Q: What chemical problem does this site pose?

A: The target, a cupin domain-containing protein from the Patescibacteria group, mixes many acidic side chains with lysines, exposed backbone and nonpolar patches. An antibody Fv has to cover this surface while compensating polar groups for the water it displaces. All structures and binding outcomes here are computed predictions, not measurements.

Q: These are the sequences, numbered sequentially along each chain.

Target: MDILNITKEKGEKFKILAGTDRSQIGVMTIGPGEDSGPKEVHDGDQVIYVIEGEADVEFEGEHAALHEGEALIIPAGADHSIKNNGIETLFFLTFYAPPAY

Starting Fv: VH: EVQLVESGGALVQPGRSLRLSCAASGFTVSDYSMHWVRQAPGKGLEWVSGIYRITGKAGYADSVKGRFTISRDNAKNSLYLQVNSLRAEDTALYYCVKQELEAIRRNSRVPLFAYWGQGTLVTVSS VL: DIVMTQFPLSLPVTPGEPASISCRSSQSLFFFKEGNYLDWYLQKPGQSPQLLIYLASKRASGVPDRFSGSGSGTDFTLKISRVEAEDVGVYYCMQNYDDYTFGQGTRLEIK

Computed backbone of the complex, before any changes:
């Protein structure tokens, strides 16, 4: 059993931390005005949990703002993207079930 | 077999409206993101509008925002583009496009514009 | 918006010879390892566009292996190792990183 120290992993835009055949955990660090990458579609759900900053999550043309301590489930098959429209660094945990990466 | 058949293109005066239709067969329209791509005579390709499969929300190119409305009718298995306040620069062959999802990784997919209709011609002329 | 620029715009080629078409994006289309969100289409005379290459380098089903794509980030290339008469048409690159933007097209002709 390997315990992850999520807060130590801040820095790289996208980093996969651990996974099994059923689940995968990673983090993203996104500077002001930057995005999480292109819209992709995953076969499973993706959970996003904001650790620092504020995320603008677009899901299938809808938008939601996520603040520190808030989470959102992006359901399987959905186009999505995440942007940092703020002035601070956005740092969030992302979880994929099943692994996307 | 996937088929996309566009109709509703016509010769019209500026400021008029048309409704373009795309009859789909071989798949269920609401299961896929669908798009309109146009090509002015002798010119390149321009994405015009898309509709998301899950939410049914629409996206538009800046050149058509506020004038064009994409929609789908699941009962008729059809995609539509309402084109209002037509201008000379809207003269084009309008293609209906089915988005496919292709694996990039085991459990992740990327969109492809894999299936195109033959197009329906809109000519805007005074 | 991401601007796509193709070069050359016109490409006369002798049959049997190689051809190369360049596409440049105004921002990086790269994300995570091998993900470059750039597709290539061919529109033959009088036909609808058809997909040739996706993810910069992967051939679509039924596309001959004389077609290959390469590049990463902002600079991409489509190559035809030996041009055949049936390859005549207009080649478009398209980015699908953020919405959809086509290059202006490269007309390949037999000289």
């Amino acid at each position: 059993m390997d315990i992850l120290n999520i807060t130590k992993e801040k820095g790289e835009k996208f980093k996969i931390l651990a996974g099994t055949d059923r689940s995968q955990i990673g983090v993203m660090t996104i500077g002001p005005g930057e995005d999480s990458g292109p819209k992709e579609v995953h076969d499973g759900d993706q959970v996003i949990y904001v650790i620092e900053g504020e995320a603008d999550v677009e899901f299938e043309g809808e938008h939601a703002a996520l603040h520190e301590g808030e989470a959102l489930i992006i359901p399987a098959g959905a186009d999505h993207s995440i942007k940092n429209n703020g002035i601070e660094t956005l740092f969030f945990l992302t979880f994929y079930a099943p692994p996307a990466y | 077999e996937v088929q996309l058949v566009e109709s509703g293109g016509a010769l019209v005066q500026p400021g008029r409206s048309l409704r373009l239709s795309c009859a789909a067969s071989g798949f269920t329209v609401s299961d896929y993101s669908m798009h309109w791509v146009r090509q002015a005579p002798g010119k390149g390709l321009e994405w015009v509008s898309g509709i998301y499969r899950i939410t049914g929300k629409a996206g538009y190119a800046d050149s058509v925002k506020g004038r064009f409305t994409i929609s789908r009718d699941n009962a008729k298995n059809s995609l539509y583009l309402q084109v209002n306040s037509l201008r000379a620069e809207d003269t084009a062959l309008y293609y209906c496009v089915k988005q496919e999802l292709e694996a990039i990784r085991r459990n992740s997919r990327v969109p492809l514009f894999a299936y195109w209709g033959q197009g329906t011609l809109v000519t805007v002329s005074s | 918006d991401i601007v796509m620029t193709q070069f050359p715009l016109s490409l006369p080629v002798t049959p049997g010879e190689p051809a190369s078409i360049s596409c440049r994006s105004s921002q990086s289309l790269f994300f995570f390892k091998e993900g470059n969100y750039l597709d290539w289409y061919l529109q033959k005379p009088g036909q609808s566009p058809q997909l040739l290459i996706y993810l910069a380098s992967k051939r679509a089903s039924g596309v001959p292996d004389r077609f290959s794509g390469s590049g990463s980030g902002t600079d991409f290339t489509l190559k035809i190792s030996r041009v055949e008469a049936e390859d005549v048409g207009v080649y478009y690159c398209m980015q699908n990183y953020d919405d959809y933007t086509f290059g202006q097209g490269t007309r390949l002709e037999i000289k």

With that Fv as the baseline, what do heavy-chain R53S, I54S and R105T do?

A: The design ranks far lower, and no reliable pose emerges. In the baseline, R53 hydrogen-bonds to the target's G77 backbone, I54 rests against target E60, G77 and A78, and R105 pairs with target E40. The shorter side chains probably cannot span these gaps.

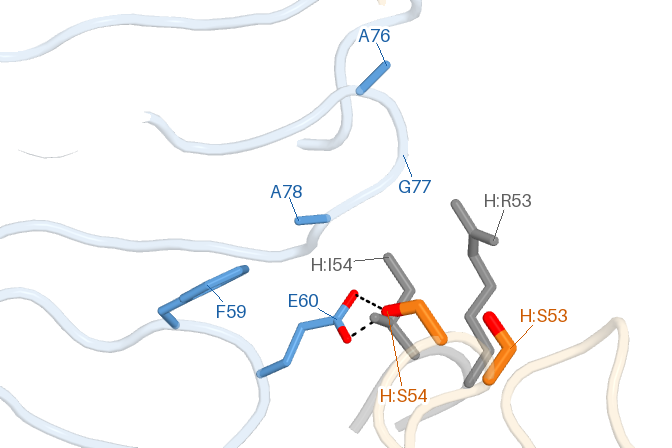
Heavy-chain I54S and R53S near target E60, G77 and A78, with old side chains gray, new ones orange and target residues blue. In every panel, a dashed line is a polar contact in that particular model; a bond that most other predictions lack is treated as absent in the text.

Q: What about heavy-chain I54L and K57N, both in CDR-H2?

A: Predicted binding is improved, and this becomes the baseline. Leucine keeps isoleucine's packing partners. Where lysine only lay against target G61 and E62, asparagine hydrogen-bonds to E62 and the E60 backbone, which may suit this polar edge better. Light-chain Y97 and D99 also gain bonds to target K39. Neither replacement can be credited alone.

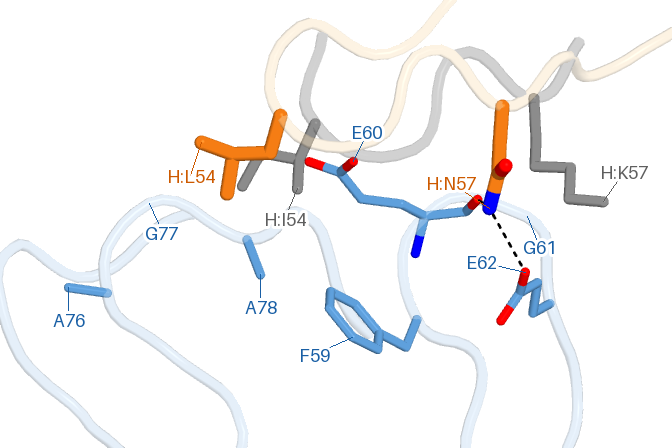
Heavy-chain I54L and K57N beside target E60, E62, G77 and A78.

Q: And heavy-chain R105L with light-chain F31M and D99T?

A: This is far inferior by the score, with no dependable pose. The replacements remove the charges that paired with target E40 and K39, along with the F31 ring that sat among target F14, M28, G37, P38 and Y101. Any of these losses could matter.

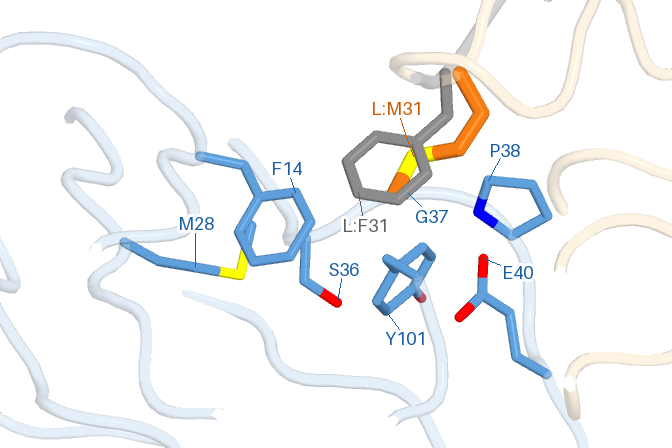
Light-chain F31M near target F14, M28, P38 and Y101.

Q: How do heavy-chain R53H and L101I fare with light-chain Y37A?

A: They rank much lower, and the Fv's placement is uncertain. Alanine cannot reproduce Y37's packing on target P38 or its hydrogen bond to target E40. Histidine may fall short of the target's G77 backbone, and isoleucine may fit target V41 differently from leucine.

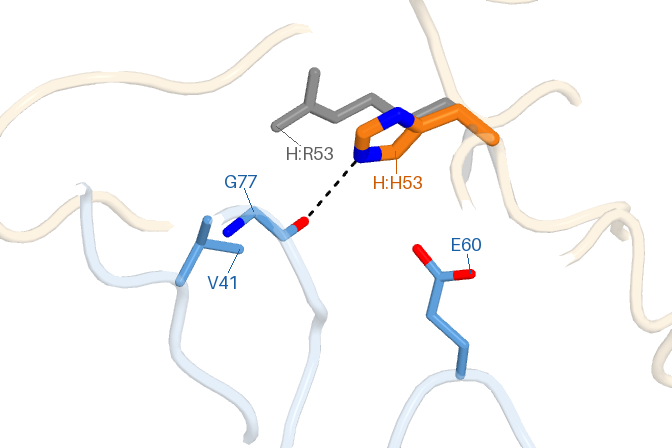
Heavy-chain R53H with target V41, E60 and G77.

Q: What follows from heavy-chain N107H and P111K with light-chain D98Y?

A: Predicted binding is greatly improved, making this the baseline. In CDR-H3, H107 keeps the backbone pairing with target D43, adds another hydrogen bond to it, and lies against target P98 and P99. Proline 111 had no stable contact, whereas lysine forms a salt bridge with target D79 and bonds to the target's K39 backbone.

Light-chain D98 paired with target K83 but sat near the like-charged E58. Tyrosine instead hydrogen-bonds to E58 and packs against target K39. Together these changes plausibly suit the acidic surface better, even though heavy-chain R105 loses its salt bridge to target E40.

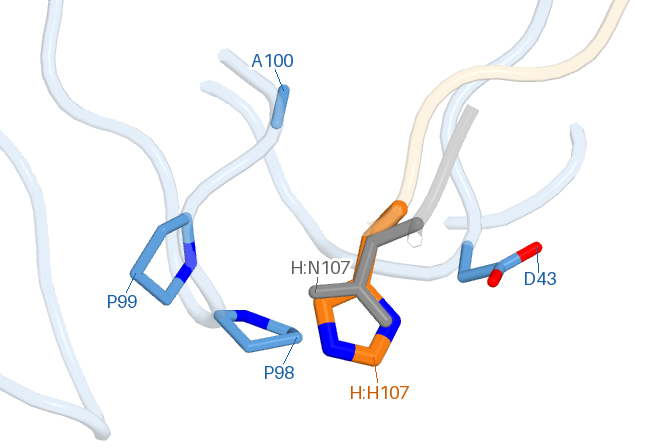
Heavy-chain N107H beside target D43, P98 and P99.

Q: What happens with heavy-chain K111Y and light-chain F32W?

A: The pair is predicted to be very harmful. Y111 touches target V41 and D79 but gives up lysine's salt bridge and backbone bond. W32 keeps target F14 and Y101 and adds I16. The extra nonpolar contact apparently does not repay the lost polar bonds, though the larger ring could carry its own cost.

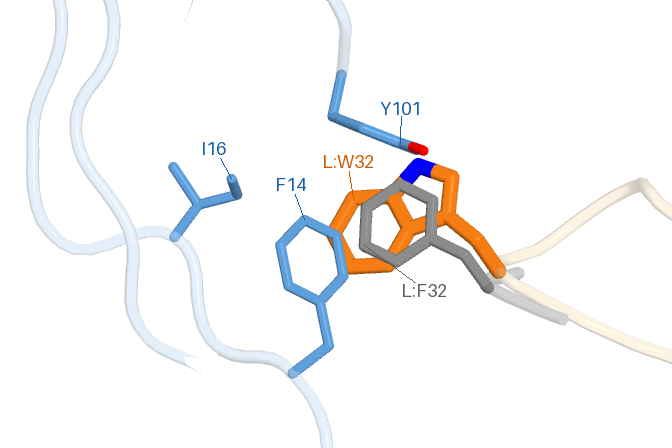
Light-chain F32W near target F14, I16 and Y101.

Q: And heavy-chain Y52R and R106K with light-chain F31Y?

A: The design ranks far lower. Y52 hydrogen-bonded to target K39; arginine pairs with target D79 but brings positive charge close to that lysine. K106 loses arginine's hold on target P99 and Y101. Light-chain Y31 loses target F14 and M28, perhaps because its hydroxyl suits that nonpolar patch poorly.

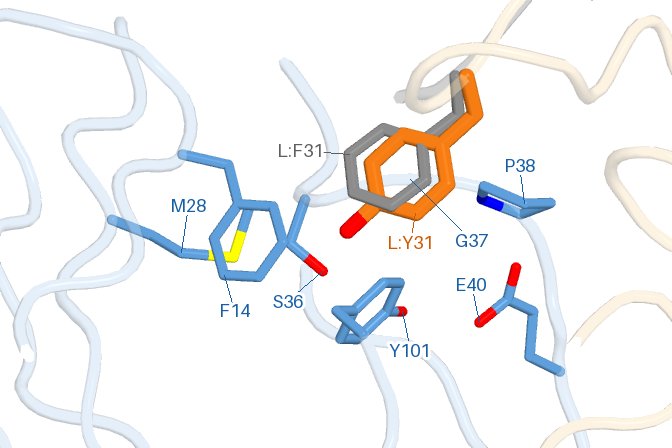
Light-chain F31Y with target F14, M28, P38 and E40.

Q: How about heavy-chain L54R and N57D with light-chain D99M?

A: Predicted binding is sharply reduced, and the pose moves. R54 gains a salt bridge to target E60 but loses contact with target G77. D57 trades asparagine's hydrogen bonds for a negative charge beside target E62, and M99 abandons target K39. The new salt bridge seems insufficient compensation.

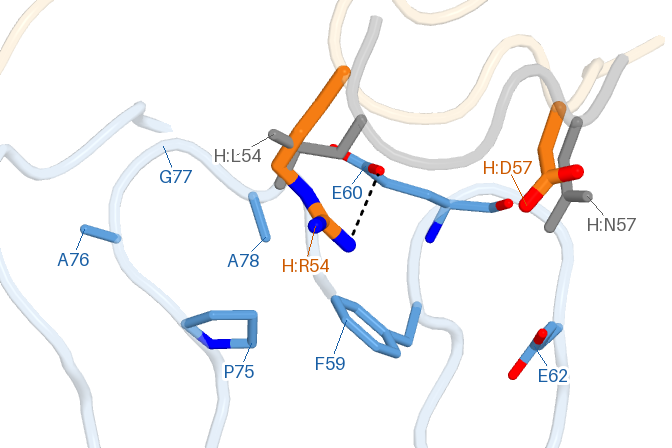
Heavy-chain L54R and N57D near target E60, E62 and A78.

Q: What do light-chain F31H and Y98D do?

A: They are markedly inferior by the score. Of phenylalanine's broad contact patch, histidine keeps only target P38. D98 pairs with target K39 and K83, but again faces target E58 with a like charge, where tyrosine made a hydrogen bond. Lost packing and repulsion may both contribute.

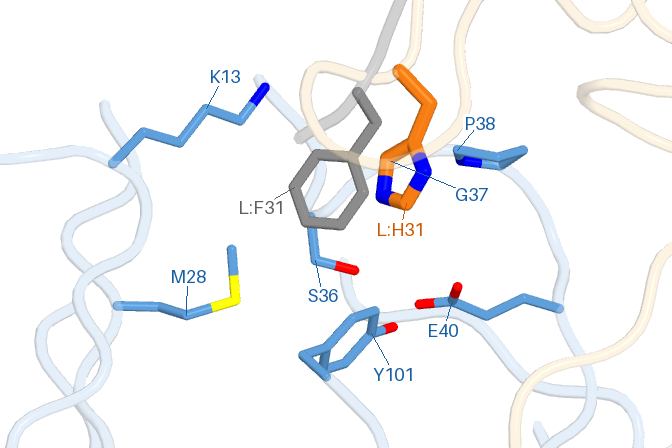
Light-chain F31H near target M28, P38 and Y101.

Q: What about heavy-chain H107N with light-chain D99G?

A: This ranks lower. Asparagine keeps the backbone pairing with target D43 and bonds to the target's P99 backbone, but loses histidine's additional bond to D43. Glycine removes the salt bridge to target K39. Either loss could explain the decline.

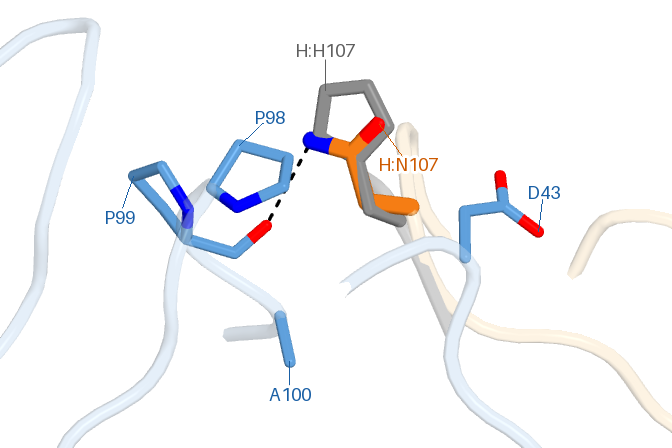
Heavy-chain H107N beside target D43, P98 and P99.

Q: And heavy-chain H107N with light-chain F31H?

A: Predicted binding is greatly reduced. N107 again lacks the extra bond to target D43. H31 bonds to the target's S36 backbone but leaves target F14, M28 and Y101. The drop exceeds that of the previous design, which shares H107N, suggesting that the lost phenylalanine packing is costly.

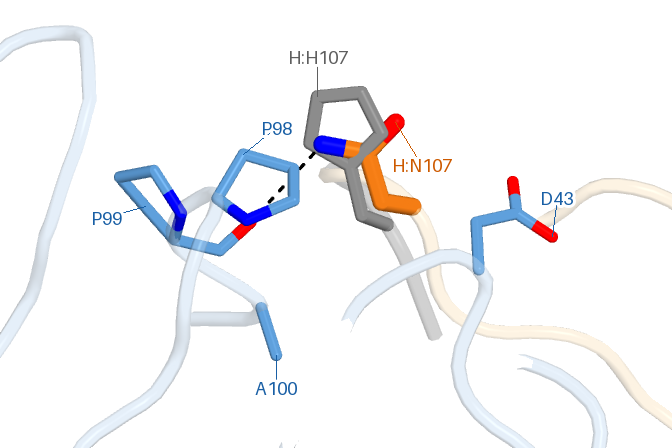
Heavy-chain H107N with target D43, P98, P99 and A100.

Q: How do heavy-chain Y52N and light-chain Y100H fare?

A: The combination is predicted to be very harmful. Y52 spanned target K39, E60, G61 and D79, while asparagine only grazes D79. Neighbouring heavy-chain L54 also loses target E60. Light-chain Y100 had just a marginal contact with D79, which histidine lacks, so position 52 is the likelier cause.

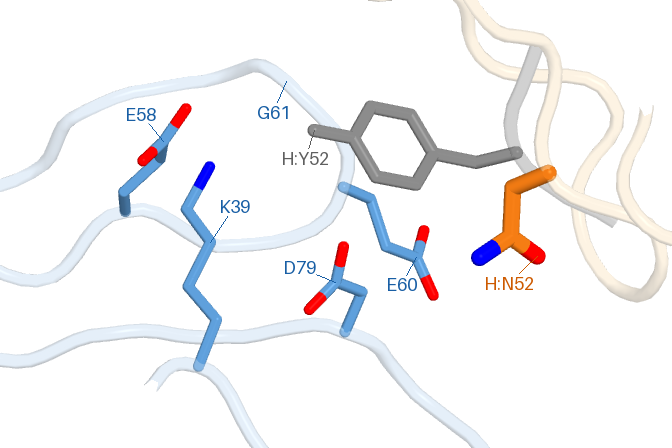
Heavy-chain Y52N near target K39, E60, G61 and D79.

Q: What comes of heavy-chain Y52E, T55K and N57K?

A: The design is far inferior by the score. E52 places a negative charge near target E60 and D79. K55 still touches E60 but loses threonine's hydrogen bonds to it. K57 pairs with target E62, giving up asparagine's bond to the E60 backbone. This loop appears to need close hydrogen bonding more than added lysines.

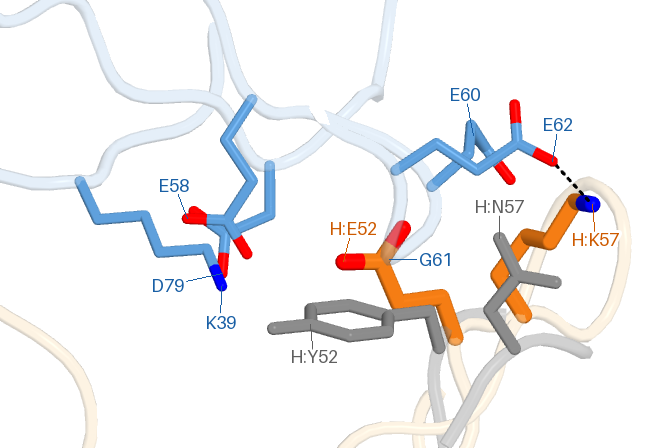
Heavy-chain Y52E and N57K beside target E60, E62 and D79.

Q: And heavy-chain H107L with light-chain Y97M?

A: They rank much lower. L107 keeps the backbone pairing with target D43 and adds one with target A100, but its side chain cannot hydrogen-bond. M97 retains target G37, P38 and K39 while losing tyrosine's bond to target D35. Both remove a polar partner from an aspartate, a plausible penalty.

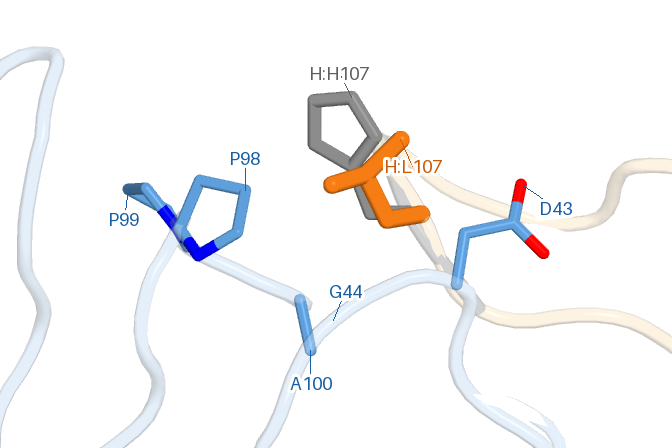
Heavy-chain H107L near target D43, P98 and A100.

Q: What do heavy-chain Y52R and R106V do?

A: Predicted binding is strongly reduced. R52 pairs with target D79 and bonds to the target's E60 backbone, but again sits near the positive K39 that tyrosine hydrogen-bonded. V106 loses target P99 and Y101 and only brushes D43. Both Y52R designs also alter position 106, so the effects cannot be separated.

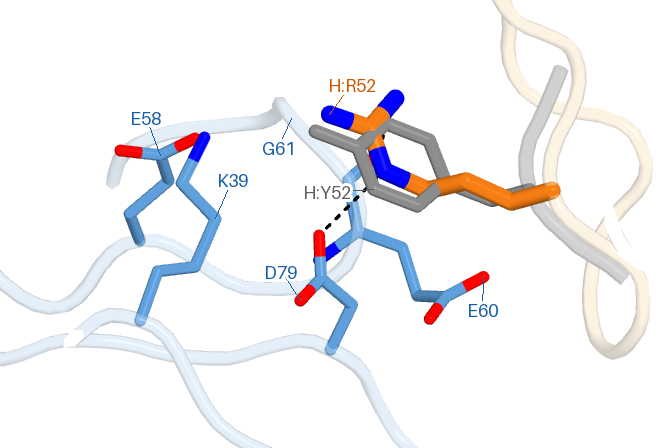
Heavy-chain Y52R with target K39, E60 and D79.

Q: How about heavy-chain Y52F with light-chain Y97E and Y98R?

A: This design ranks far lower. F52 keeps most of tyrosine's packing but, lacking the hydroxyl, loses target K39. E97 replaces a hydrogen bond to target D35 with a like charge. R98 pairs with D35 but leaves target K39 and E58. The tyrosines seem useful for packing and hydrogen bonding at once.

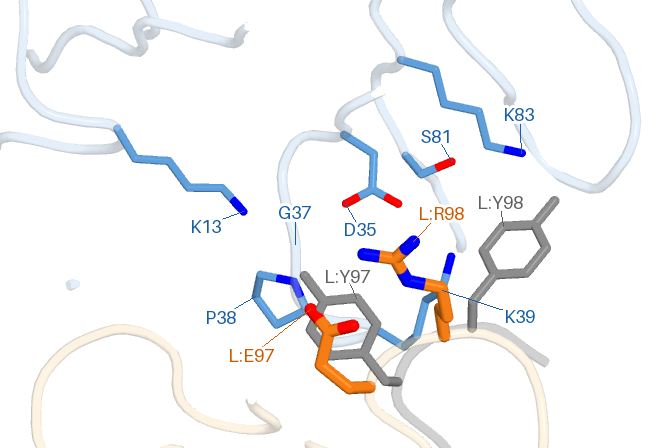
Light-chain Y97E and Y98R near target D35, P38 and K39.

Q: And heavy-chain Y52M and T55I with light-chain F32E?

A: These are predicted to be very harmful, and no trustworthy pose forms. The heavy-chain replacements remove hydroxyls from residues that bonded to target K39 and E60, while glutamate puts charge where F32 lay against target F14 and Y101. Without a pose, these explanations remain tentative.

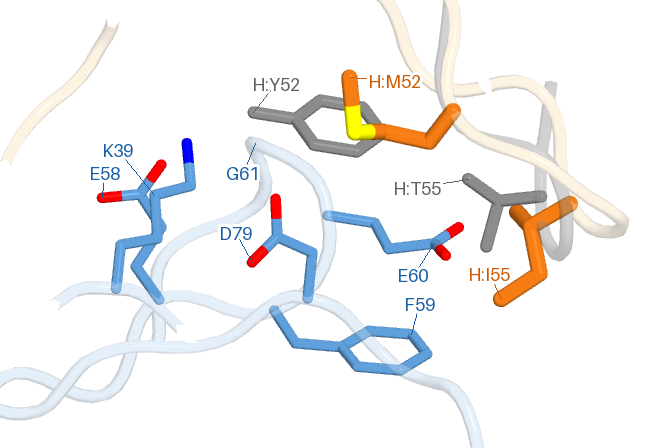
Heavy-chain Y52M and T55I laid onto the baseline pose, near target K39, E60 and D79.

Q: Which design ranks highest overall?

A: The one carrying heavy-chain I54L, K57N, N107H and P111K with light-chain D98Y. It ranks far above the start, and its interface is predicted with confidence.

Its sequence: VH: EVQLVESGGALVQPGRSLRLSCAASGFTVSDYSMHWVRQAPGKGLEWVSGIYRLTGNAGYADSVKGRFTISRDNAKNSLYLQVNSLRAEDTALYYCVKQELEAIRRHSRVKLFAYWGQGTLVTVSS VL: DIVMTQFPLSLPVTPGEPASISCRSSQSLFFFKEGNYLDWYLQKPGQSPQLLIYLASKRASGVPDRFSGSGSGTDFTLKISRVEAEDVGVYYCMQNYYDYTFGQGTRLEIK

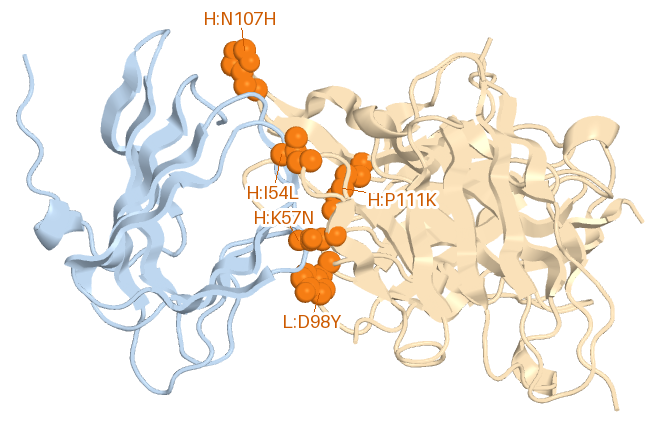
The final complex, with the target pale blue, the binder pale orange and side chains that differ from the start as orange spheres.

Q: What does this target want from a binder?

A: The predictions favor hydrogen-bonding partners for its acidic residues: heavy-chain T55 and N57 at target E60 and E62, heavy-chain H107 at D43, and light-chain Y37, Y97 and Y98 at E40, D35 and E58. They favor specific charge pairs too, with heavy-chain R109 at target D43, heavy-chain K111 at D79 and light-chain D99 at K39. Heavy-chain Y52 offers a neutral, polar ring between target K39 and nearby acids.

For packing, they favor light-chain F31 and F32 around target F14 and Y101, heavy-chain L54 against target G77 and A78, and the long heavy-chain R106 along target P99 and Y101.

They disfavor like charges side by side, polar groups in the phenylalanine patch, and new salt bridges gained at the expense of packing and hydrogen bonds. Since every design changes several residues together, these preferences are inferred from combinations.